# A Helical Minibinder on a Ubiquitin-like Protease Family Protein

The starting design is a 63-residue minibinder that lays two helices across a largely helical surface of its target, a ubiquitin-like protease family profile domain-containing protein from Gloeophyllaceae.

Target sequence, possibly one domain of the protein: MTNHLYLIWYTPQMAGPRHWALFVVSSQEPEAFGTLYHVASVRGYCCTFATDIRFGVSIKGPRSSRTYEDRALLGTINDDVKMMMTEYADAATQMVNEHNVPRSRAESNCHDWVLHIVRSLDNSHLIEHGALGRAAVCPR

Starting binder: EESRRRRIRAIEKFLRRFPKAYQALRDILDSGNPDFNSDEFEFQAKFALHLMKRIRRAIRRLQ

Here is the predicted structure of the unmutated complex.
Amino acid sequence: MTNHLYLIWYTPQMAGPRHWALFVVSSQEPEAFGTLYHVASVRGYCCTFATDIRFGVSIKGPRSSRTYEDRALLGTINDDVKMMMTEYADAATQMVNEHNVPRSRAESNCHDWVLHIVRSLDNSHLIEHGALGRAAVCPR
Amino acid sequence: EESRRRRIRAIEKFLRRFPKAYQALRDILDSGNPDFNSDEFEFQAKFALHLMKRIRRAIRRLQ
Repeated sequence: MTNHLYLIWYTPQMAGPRHWALFVVSSQEPEAFGTLYHVASVRGYCCTFATDIRFGVSIKGPRSSRTYEDRALLGTINDDVKMMMTEYADAATQMVNEHNVPRSRAESNCHDWVLHIVRSLDNSHLIEHGALGRAAVCPR
Repeated sequence: EESRRRRIRAIEKFLRRFPKAYQALRDILDSGNPDFNSDEFEFQAKFALHLMKRIRRAIRRLQ
């Protein structure tokens, strides 16, 4: 089965950066159902993020976020890589928290989180070459 | 039980079918301090350590 990996970004609610997420889906139809991966701040903790995974969701539809802006196709991943995406997500979260917590600042964020995952997939040849470059030029 | 076995098989298939990914992680962990002195290499080593830790944890939970 072919799985498409998209970078998703959302319009900022305040004068801050866009939120980024990764979306894994077997169809390129805009309303197709897939798995959404992102990080969220842990309430009550400065500088700490937690992995958030949403199964069986659509990025564009009646129950999707109203702030969805657009997406970019990064490449394709096979089913075995898809099965390991949770571990990639958690590893990236650890990277972000290890940077932020000693500094007491949320300097590393969802953008770095996405880039860590895509960088690893690209360097390991588990996604088409250039996926990192395609992610890095997306709006922040 | 059946769901747990299914997950263990998926992890085992990943480790067998993508030896390039596994070997890249092993190479970074085994290389120690190679002559390369770049941010890219440091990133690879750090991410590999976290990823392997997560994989080991997942295997432990399923066994």

On binder helix 1, Ala10, Ile11, Phe14 and Phe18 cover a patch that includes the target's Val81, Met83, Met84 and Leu126. On helix 2, Phe47, His50 and Leu51 lie along the target's Tyr88, Ala91 and Met95, with salt bridges nearby.

All structures and binding outcomes here are computed by a model, not measured. Each mutant is made from the working design, the best so far, and replaces it only if predicted to be better.

## The middle of helix 2 and its flanks

The first mutant combines Ala10→Val and His50→Phe. Ala10 touches target Met83, while His50 lies against target Ala91, Gln94 and Met95 and hydrogen-bonds to Glu98. By the model, this mutant is more likely to bind, and it becomes the working design. Val10 also reaches target Asp80 and Met84, and Phe50 keeps the histidine's neighbors without the hydrogen bond. Either may help by burying more nonpolar surface.

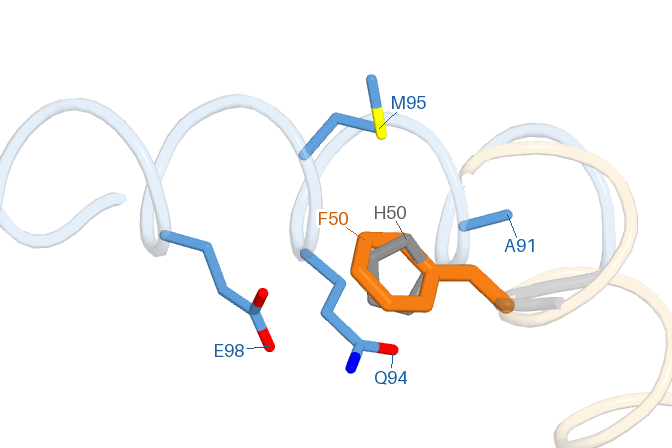
His50→Phe beside target Ala91, Gln94, Met95 and Glu98, with the old side chain gray, the new one orange and target residues blue. Here and below, any dashes link polar atoms that lie close in one sampled model; the description keeps to bonds found in a majority of the models.

Next come Val10→Ala, Glu40→Lys, Lys46→Asn and Arg54→Met. Besides reversing the valine, these replace partners of the target's Arg119 (a salt bridge from Glu40), Met95 (Lys46), and Glu87, Asp90 and Gln94 (Arg54). The model finds binding less likely and cannot place the mutant reliably. Putting lysine near target Arg119 is one possible cost among several.

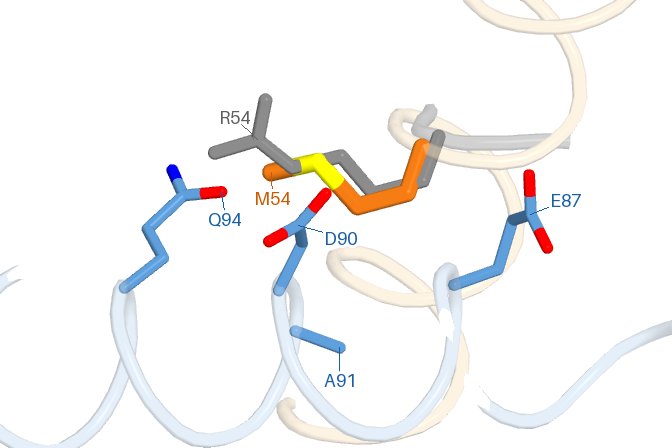
Arg54→Met with target Glu87, Asp90, Ala91 and Gln94.

Phe43→Arg, Leu51→Val and Arg54→Glu all fall on helix 2. Phe43 rests against target Met95, His116 and Arg119, Leu51 against Glu87, Tyr88 and Ala91, and Arg54 against Glu87 and Asp90. The predicted likelihood of binding falls. Arg43 only grazes the target, Val51 loses target Glu87, and Glu54 sits near the like charge of target Asp90. Their effects cannot be separated here.

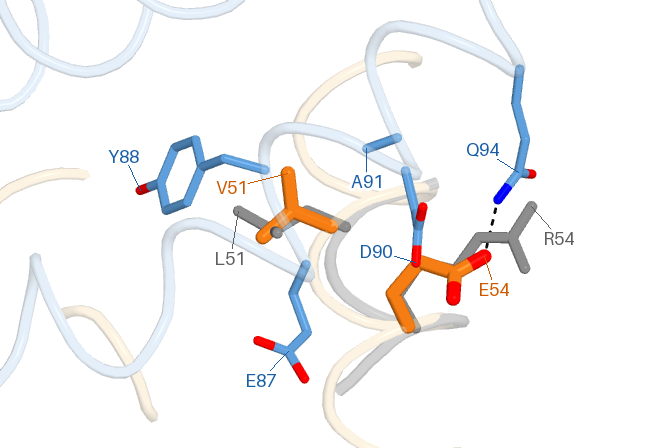
Arg54→Glu and Leu51→Val with target Glu87, Tyr88, Asp90, Ala91 and Gln94.

Arg6→Thr alters a contact with target Met83, and Phe50→Trp enlarges the ring over target Ala91 and Met95. This pair is much less likely to bind, by the model, which finds no dependable arrangement. Tryptophan may be too bulky, though the threonine could contribute.

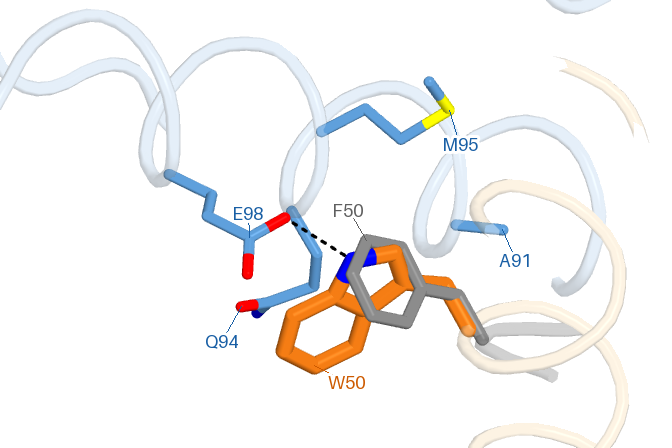
Phe50→Trp with target Ala91, Gln94, Met95 and Glu98.

Phe43→Arg returns, now with Arg17→Lys and Ala58→Lys. Phe43 still lies by target Met95, Arg17 hydrogen-bonds to the backbone of target Ser124, and Ala58 scarcely reaches target Glu87. The model rates binding more likely, so all three are kept. Lys58 forms a salt bridge with target Glu87 and a hydrogen bond to the Met83 backbone, while binder Gln44 and Lys46 engage target Asn123 and Glu98, respectively. These gains may offset Lys17 losing steady contact and Arg43 sitting near the positive target Arg119.

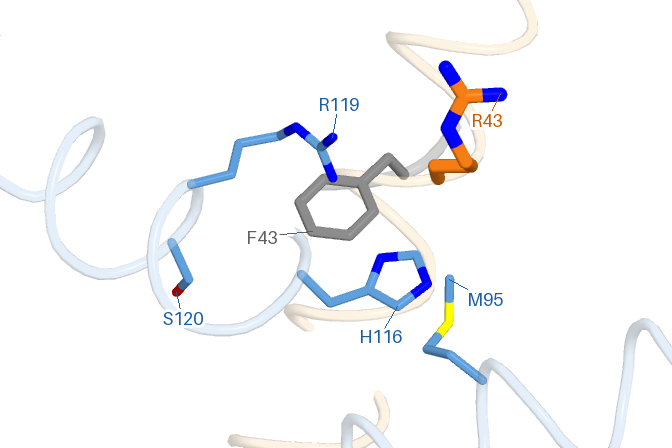
Phe43→Arg with target Met95, His116, Arg119 and Ser120.

## Helix 2 along the target's Met84 to Glu98

Gln44→Asp, Phe50→Tyr, Arg54→Asn and Ile55→Trp change residues that meet target Asn123, Met95, Asp90 and Met84, respectively. The mutant is about as likely to bind, by the model, and is not adopted. Tyr50 hydrogen-bonds to target Glu98 and Trp55 reaches Tyr88, but Asp44 retains little contact. Gains and losses may cancel.

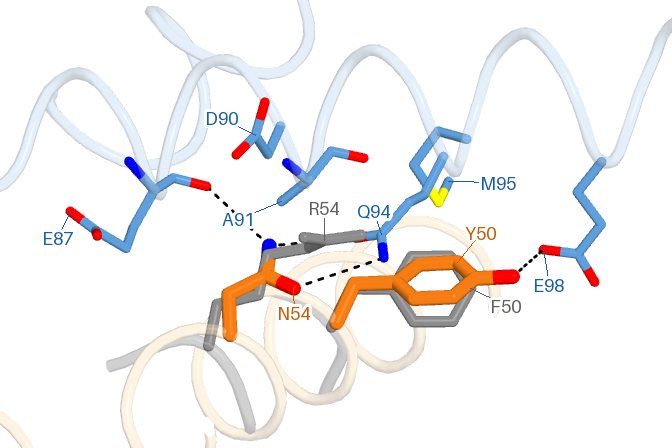
Phe50→Tyr and Arg54→Asn with target Glu87, Asp90, Ala91, Gln94, Met95 and Glu98.

Phe50→His restores the original ring over target Ala91, while Leu51→Tyr replaces the contact with target Glu87 and Tyr88. Binding becomes far less likely in the model, and the placement is uncertain. Tyrosine may crowd the leucine's space, and histidine offers a less hydrophobic face than phenylalanine.

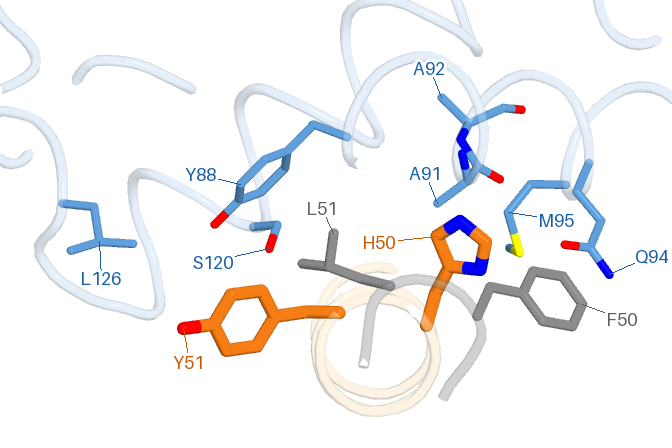
Leu51→Tyr and Phe50→His, laid onto the working design's pose, near target Tyr88, Ala91, Gln94 and Met95.

Arg54→Lys, made alone, changes a residue that touches target Glu87, Asp90 and Ala91 and hydrogen-bonds to Gln94. The prediction is essentially unchanged, and arginine stays. Lysine preserves these contacts, so the guanidinium group appears dispensable.

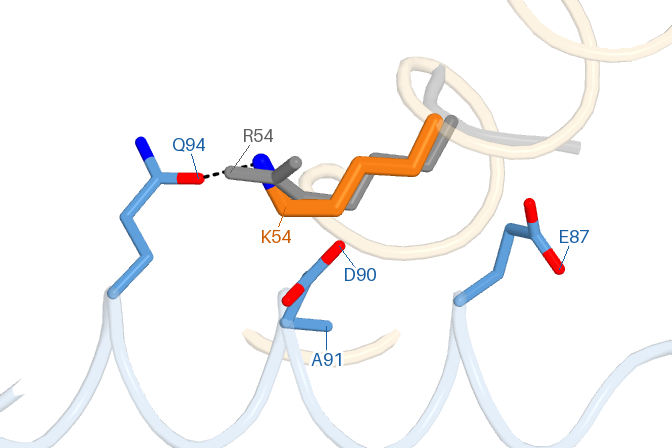
Arg54→Lys with target Glu87, Asp90, Ala91 and Gln94.

Arg43→Trp, Arg54→Trp and Lys58→His put rings in place of flexible side chains that meet target Met95, Gln94 and Glu87, respectively. The model judges this mutant much less likely to bind and gives it no trustworthy position. Added bulk or loss of the Lys58 salt bridge could be responsible.

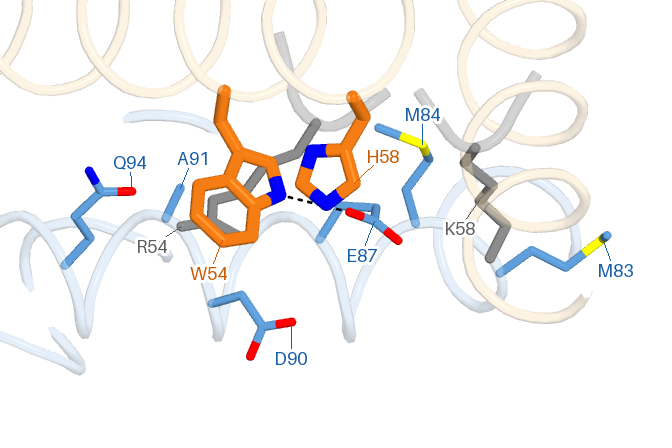
Arg54→Trp and Lys58→His with target Met83, Met84, Glu87, Asp90, Ala91 and Gln94.

Another mutant carries Phe47→Leu, Phe50→Asn and Lys58→Glu. Phe47 nestles among target Tyr88, Ala91, Ala92, Met95, His116, Ile117 and Ser120; Phe50 covers Ala91 and Met95, and Lys58 pairs with Glu87. Its modelled chance of binding drops sharply, with no settled complex. Removing both rings probably sacrifices nonpolar contact, and Glu58 could repel target Glu87.

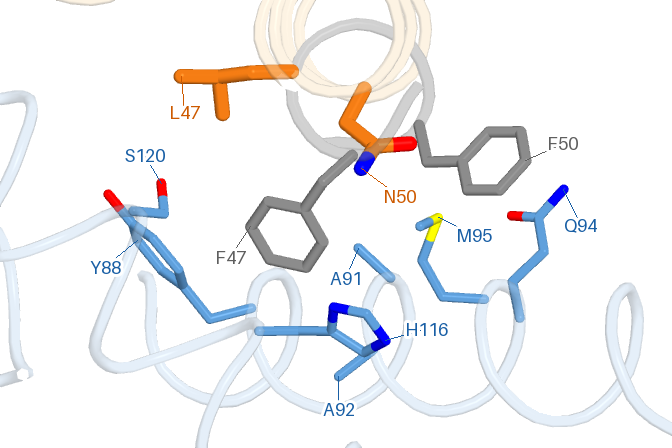
Phe47→Leu and Phe50→Asn, laid onto the working design's pose, near target Tyr88, Ala91, Met95, His116 and Ser120.

Arg54→Glu reverses the charge beside target Asp90, and Ile55→Ala trims the side chain against target Met84 and Glu87. By the model, binding is about as likely as before, and neither mutation is retained. Glu54 keeps the hydrogen bond to target Gln94, while Ala55 makes only faint contact. Neither positive charge at 54 nor bulk at 55 seems essential.

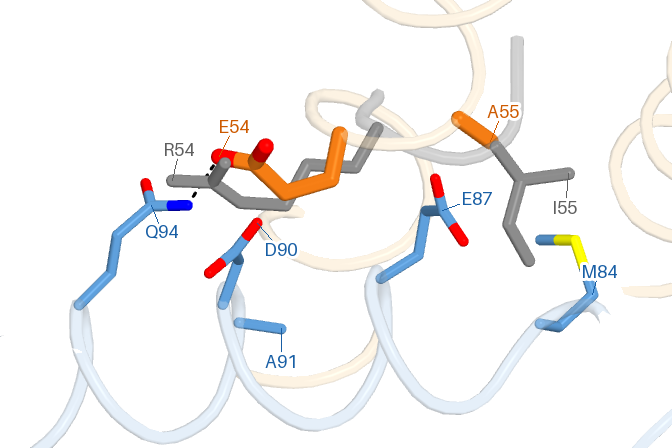
Arg54→Glu and Ile55→Ala with target Met84, Glu87, Asp90, Ala91 and Gln94.

Leu51→Val, on its own, shortens the residue lying against target Glu87 and Tyr88. The result is less likely to bind, according to the model. Valine touches target Tyr88 but no longer Glu87. Its shorter reach and poorer helix propensity may both matter, and may help explain the earlier mutant containing it.

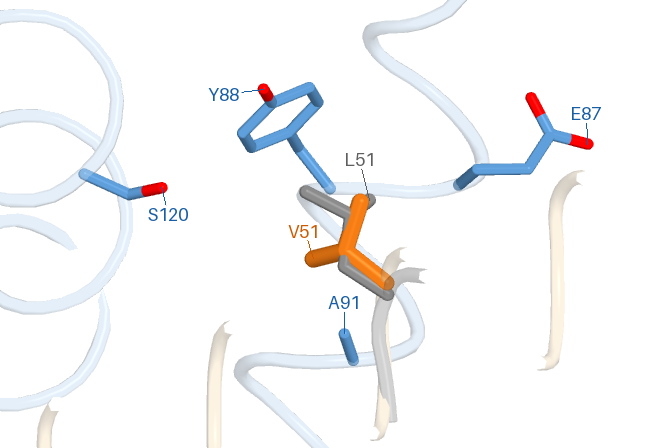
Leu51→Val with target Glu87, Tyr88, Ala91 and Ser120.

Lys46→Ala, Phe50→Leu and Leu51→Glu replace, in order, a salt bridge to target Glu98, the ring over target Met95 and the contact with target Tyr88. The model makes binding far less likely and leaves the docking unresolved. A partly buried carboxylate beside target Glu87 could be costly, as could the other two losses.

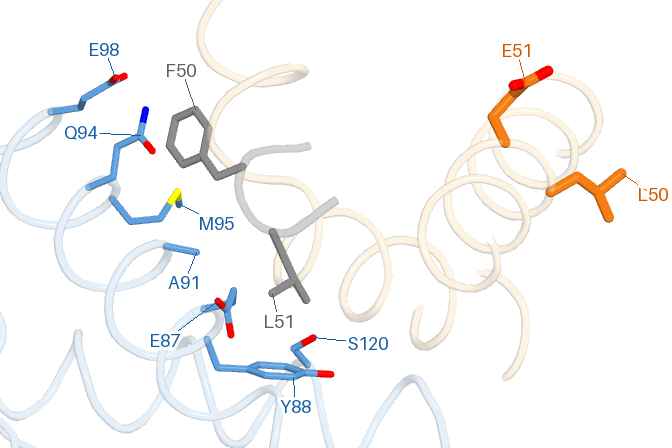
Phe50→Leu and Leu51→Glu, laid onto the working design's pose, near target Glu87, Tyr88, Ala91, Met95 and Glu98.

## Around the target's Arg119 to Leu126, and across the interface

Ala21→Glu lengthens a helix 1 residue that has no consistent target contact. This mutant is more likely to bind, by the model, and becomes the working design. Glu21 hydrogen-bonds to target Ser124, probably securing an edge that alanine cannot reach. Binder Lys13 also gains a salt bridge to target Asp80, although Lys58 loses some contact.

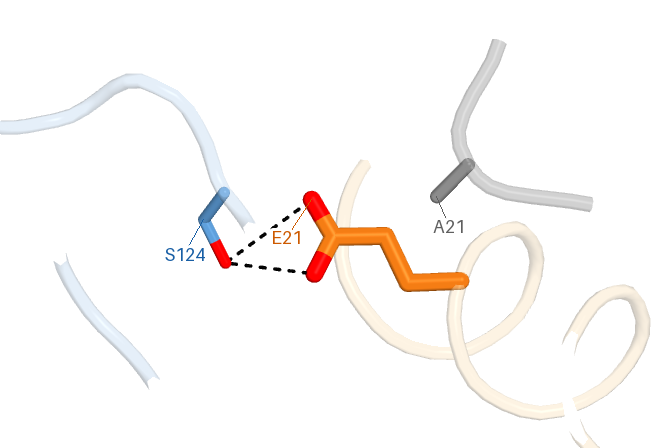
Ala21→Glu with target Ser124.

Arg9→Lys, Gln44→Glu and Lys46→Arg follow. Arg9 has no regular partner, Gln44 touches target Arg119 and hydrogen-bonds to Asn123, and Lys46 pairs with target Glu98. The modelled likelihood of binding rises, and all three carry forward. Lys9 remains unpaired, while Glu44 and Arg46 preserve the old interactions. The contacts explain little, though negative charge near target Arg119 may help.

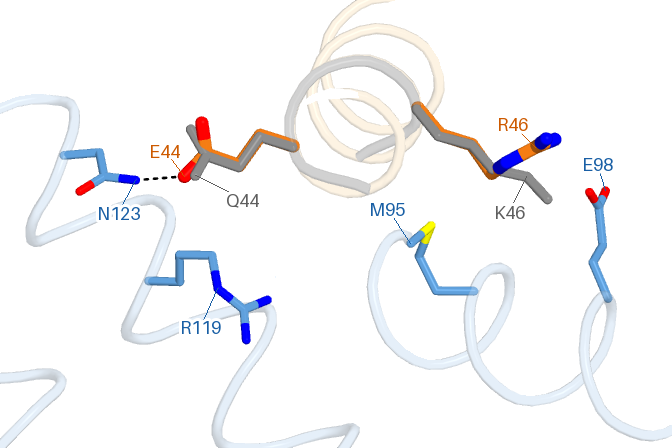
Gln44→Glu and Lys46→Arg with target Met95, Glu98, Arg119 and Asn123.

Phe18→Tyr, Glu44→Tyr and Phe47→Trp each add size. Phe18 brushes target Tyr88 and Leu126, Glu44 hydrogen-bonds to target Asn123, and Phe47 fills the hollow by target Ala92. The model considers the mutant much less likely to bind and cannot position it with confidence. Tryptophan may overfill the hollow, but no mutant tests it alone.

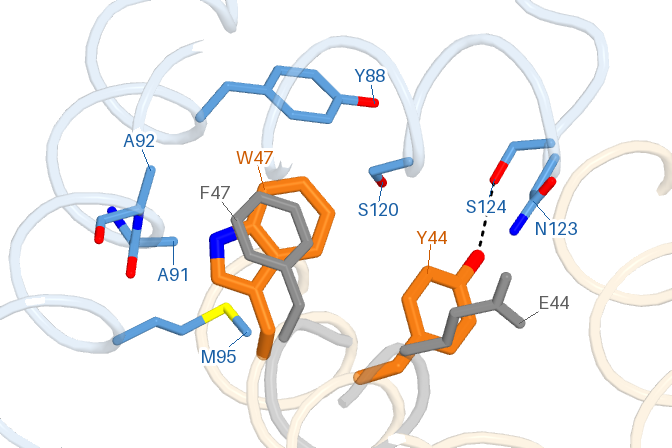
Phe47→Trp and Glu44→Tyr near target Tyr88, Ala92, Met95, Ser120 and Asn123.

Ala48→Leu enlarges a residue without steady target contact, while Leu51→Val again shortens the one against target Glu87 and Tyr88. Predicted binding is far less likely. Leu48 just grazes target Ser120, Val51 loses target Glu87, and binder Lys17 and Glu21 lose their hydrogen bonds to target Ser124. Given its earlier result, valine is a likely contributor, perhaps compounded by a shift of helix 1.

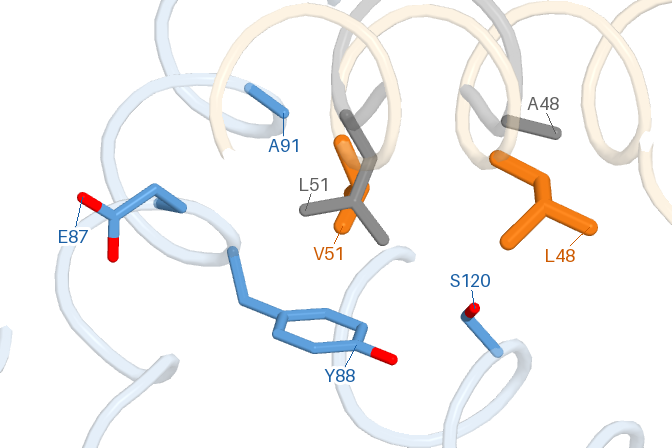
Leu51→Val and Ala48→Leu with target Glu87, Tyr88, Ala91 and Ser120.

Ala48→Leu also appears with Arg7→Gln, Ile28→Ala and Arg54→Glu, leaving Leu51 intact. Arg7 touches target Met83, Ile28 and Ala48 have no steady partners, and Arg54 hydrogen-bonds to target Gln94. By the model, this combination is more likely to bind, and it is adopted. Gln7 and Glu54 keep those contacts, Ala28 stays clear, and Leu48 skims target Ser120. The unmutated Glu44 trades its bond to target Asn123 for a salt bridge with Arg119 and a hydrogen bond to Ser120. That rearrangement may help, but no single mutation can be credited.

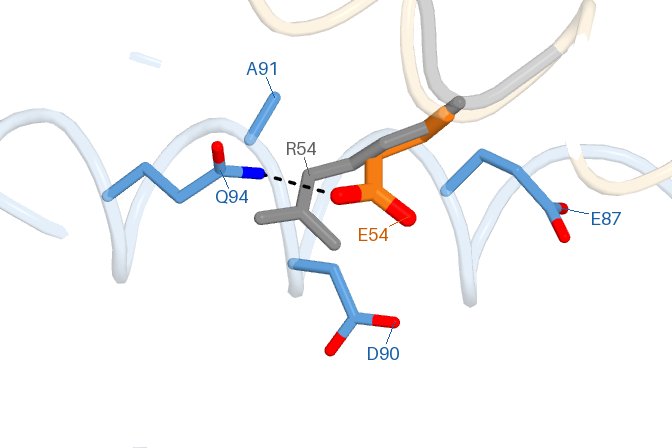
Arg54→Glu with target Glu87, Asp90, Ala91 and Gln94.

## What the target favors

This last mutant is the best overall. The model places it confidently and finds it far more likely to bind than the starting design.

Final binder: EESRRRQIKVIEKFLRKFPKEYQALRDALDSGNPDFNSDEFEREARFLLFLMKEIRRKIRRLQ

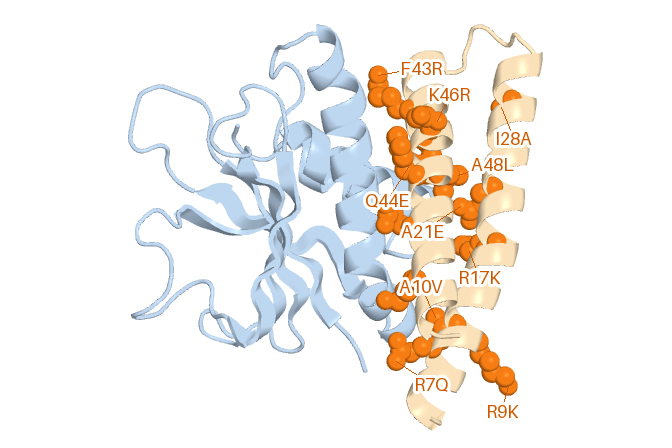
The final complex, with the target pale blue, the binder pale orange and side chains that differ from the start as orange spheres.

The predictions favor a closely fitted nonpolar center: binder Phe47 in the hollow among target Tyr88, Ala92 and Ile117, a phenylalanine or perhaps tyrosine at 50 over target Ala91 and Met95, and Leu51 against target Tyr88. On helix 1, Val10, Ile11, Phe14 and Phe18 extend this surface across target Met83, Met84 and Leu126.

Around that center, the favored designs use long polar side chains. Binder Glu21 meets target Ser124, Glu44 pairs with target Arg119, and positive residues at 13, 46 and 58 pair with target Asp80, Glu98 and Glu87, respectively. Position 54 accepts either charge while hydrogen-bonding to target Gln94, and position 55 appears tolerant of size.

The clearest thing to avoid is shortening Leu51 to valine. The predictions also disfavor leucine or tryptophan at 47, tryptophan or a nonaromatic residue at 50, and tyrosine or glutamate at 51, although these were tested only alongside other mutations.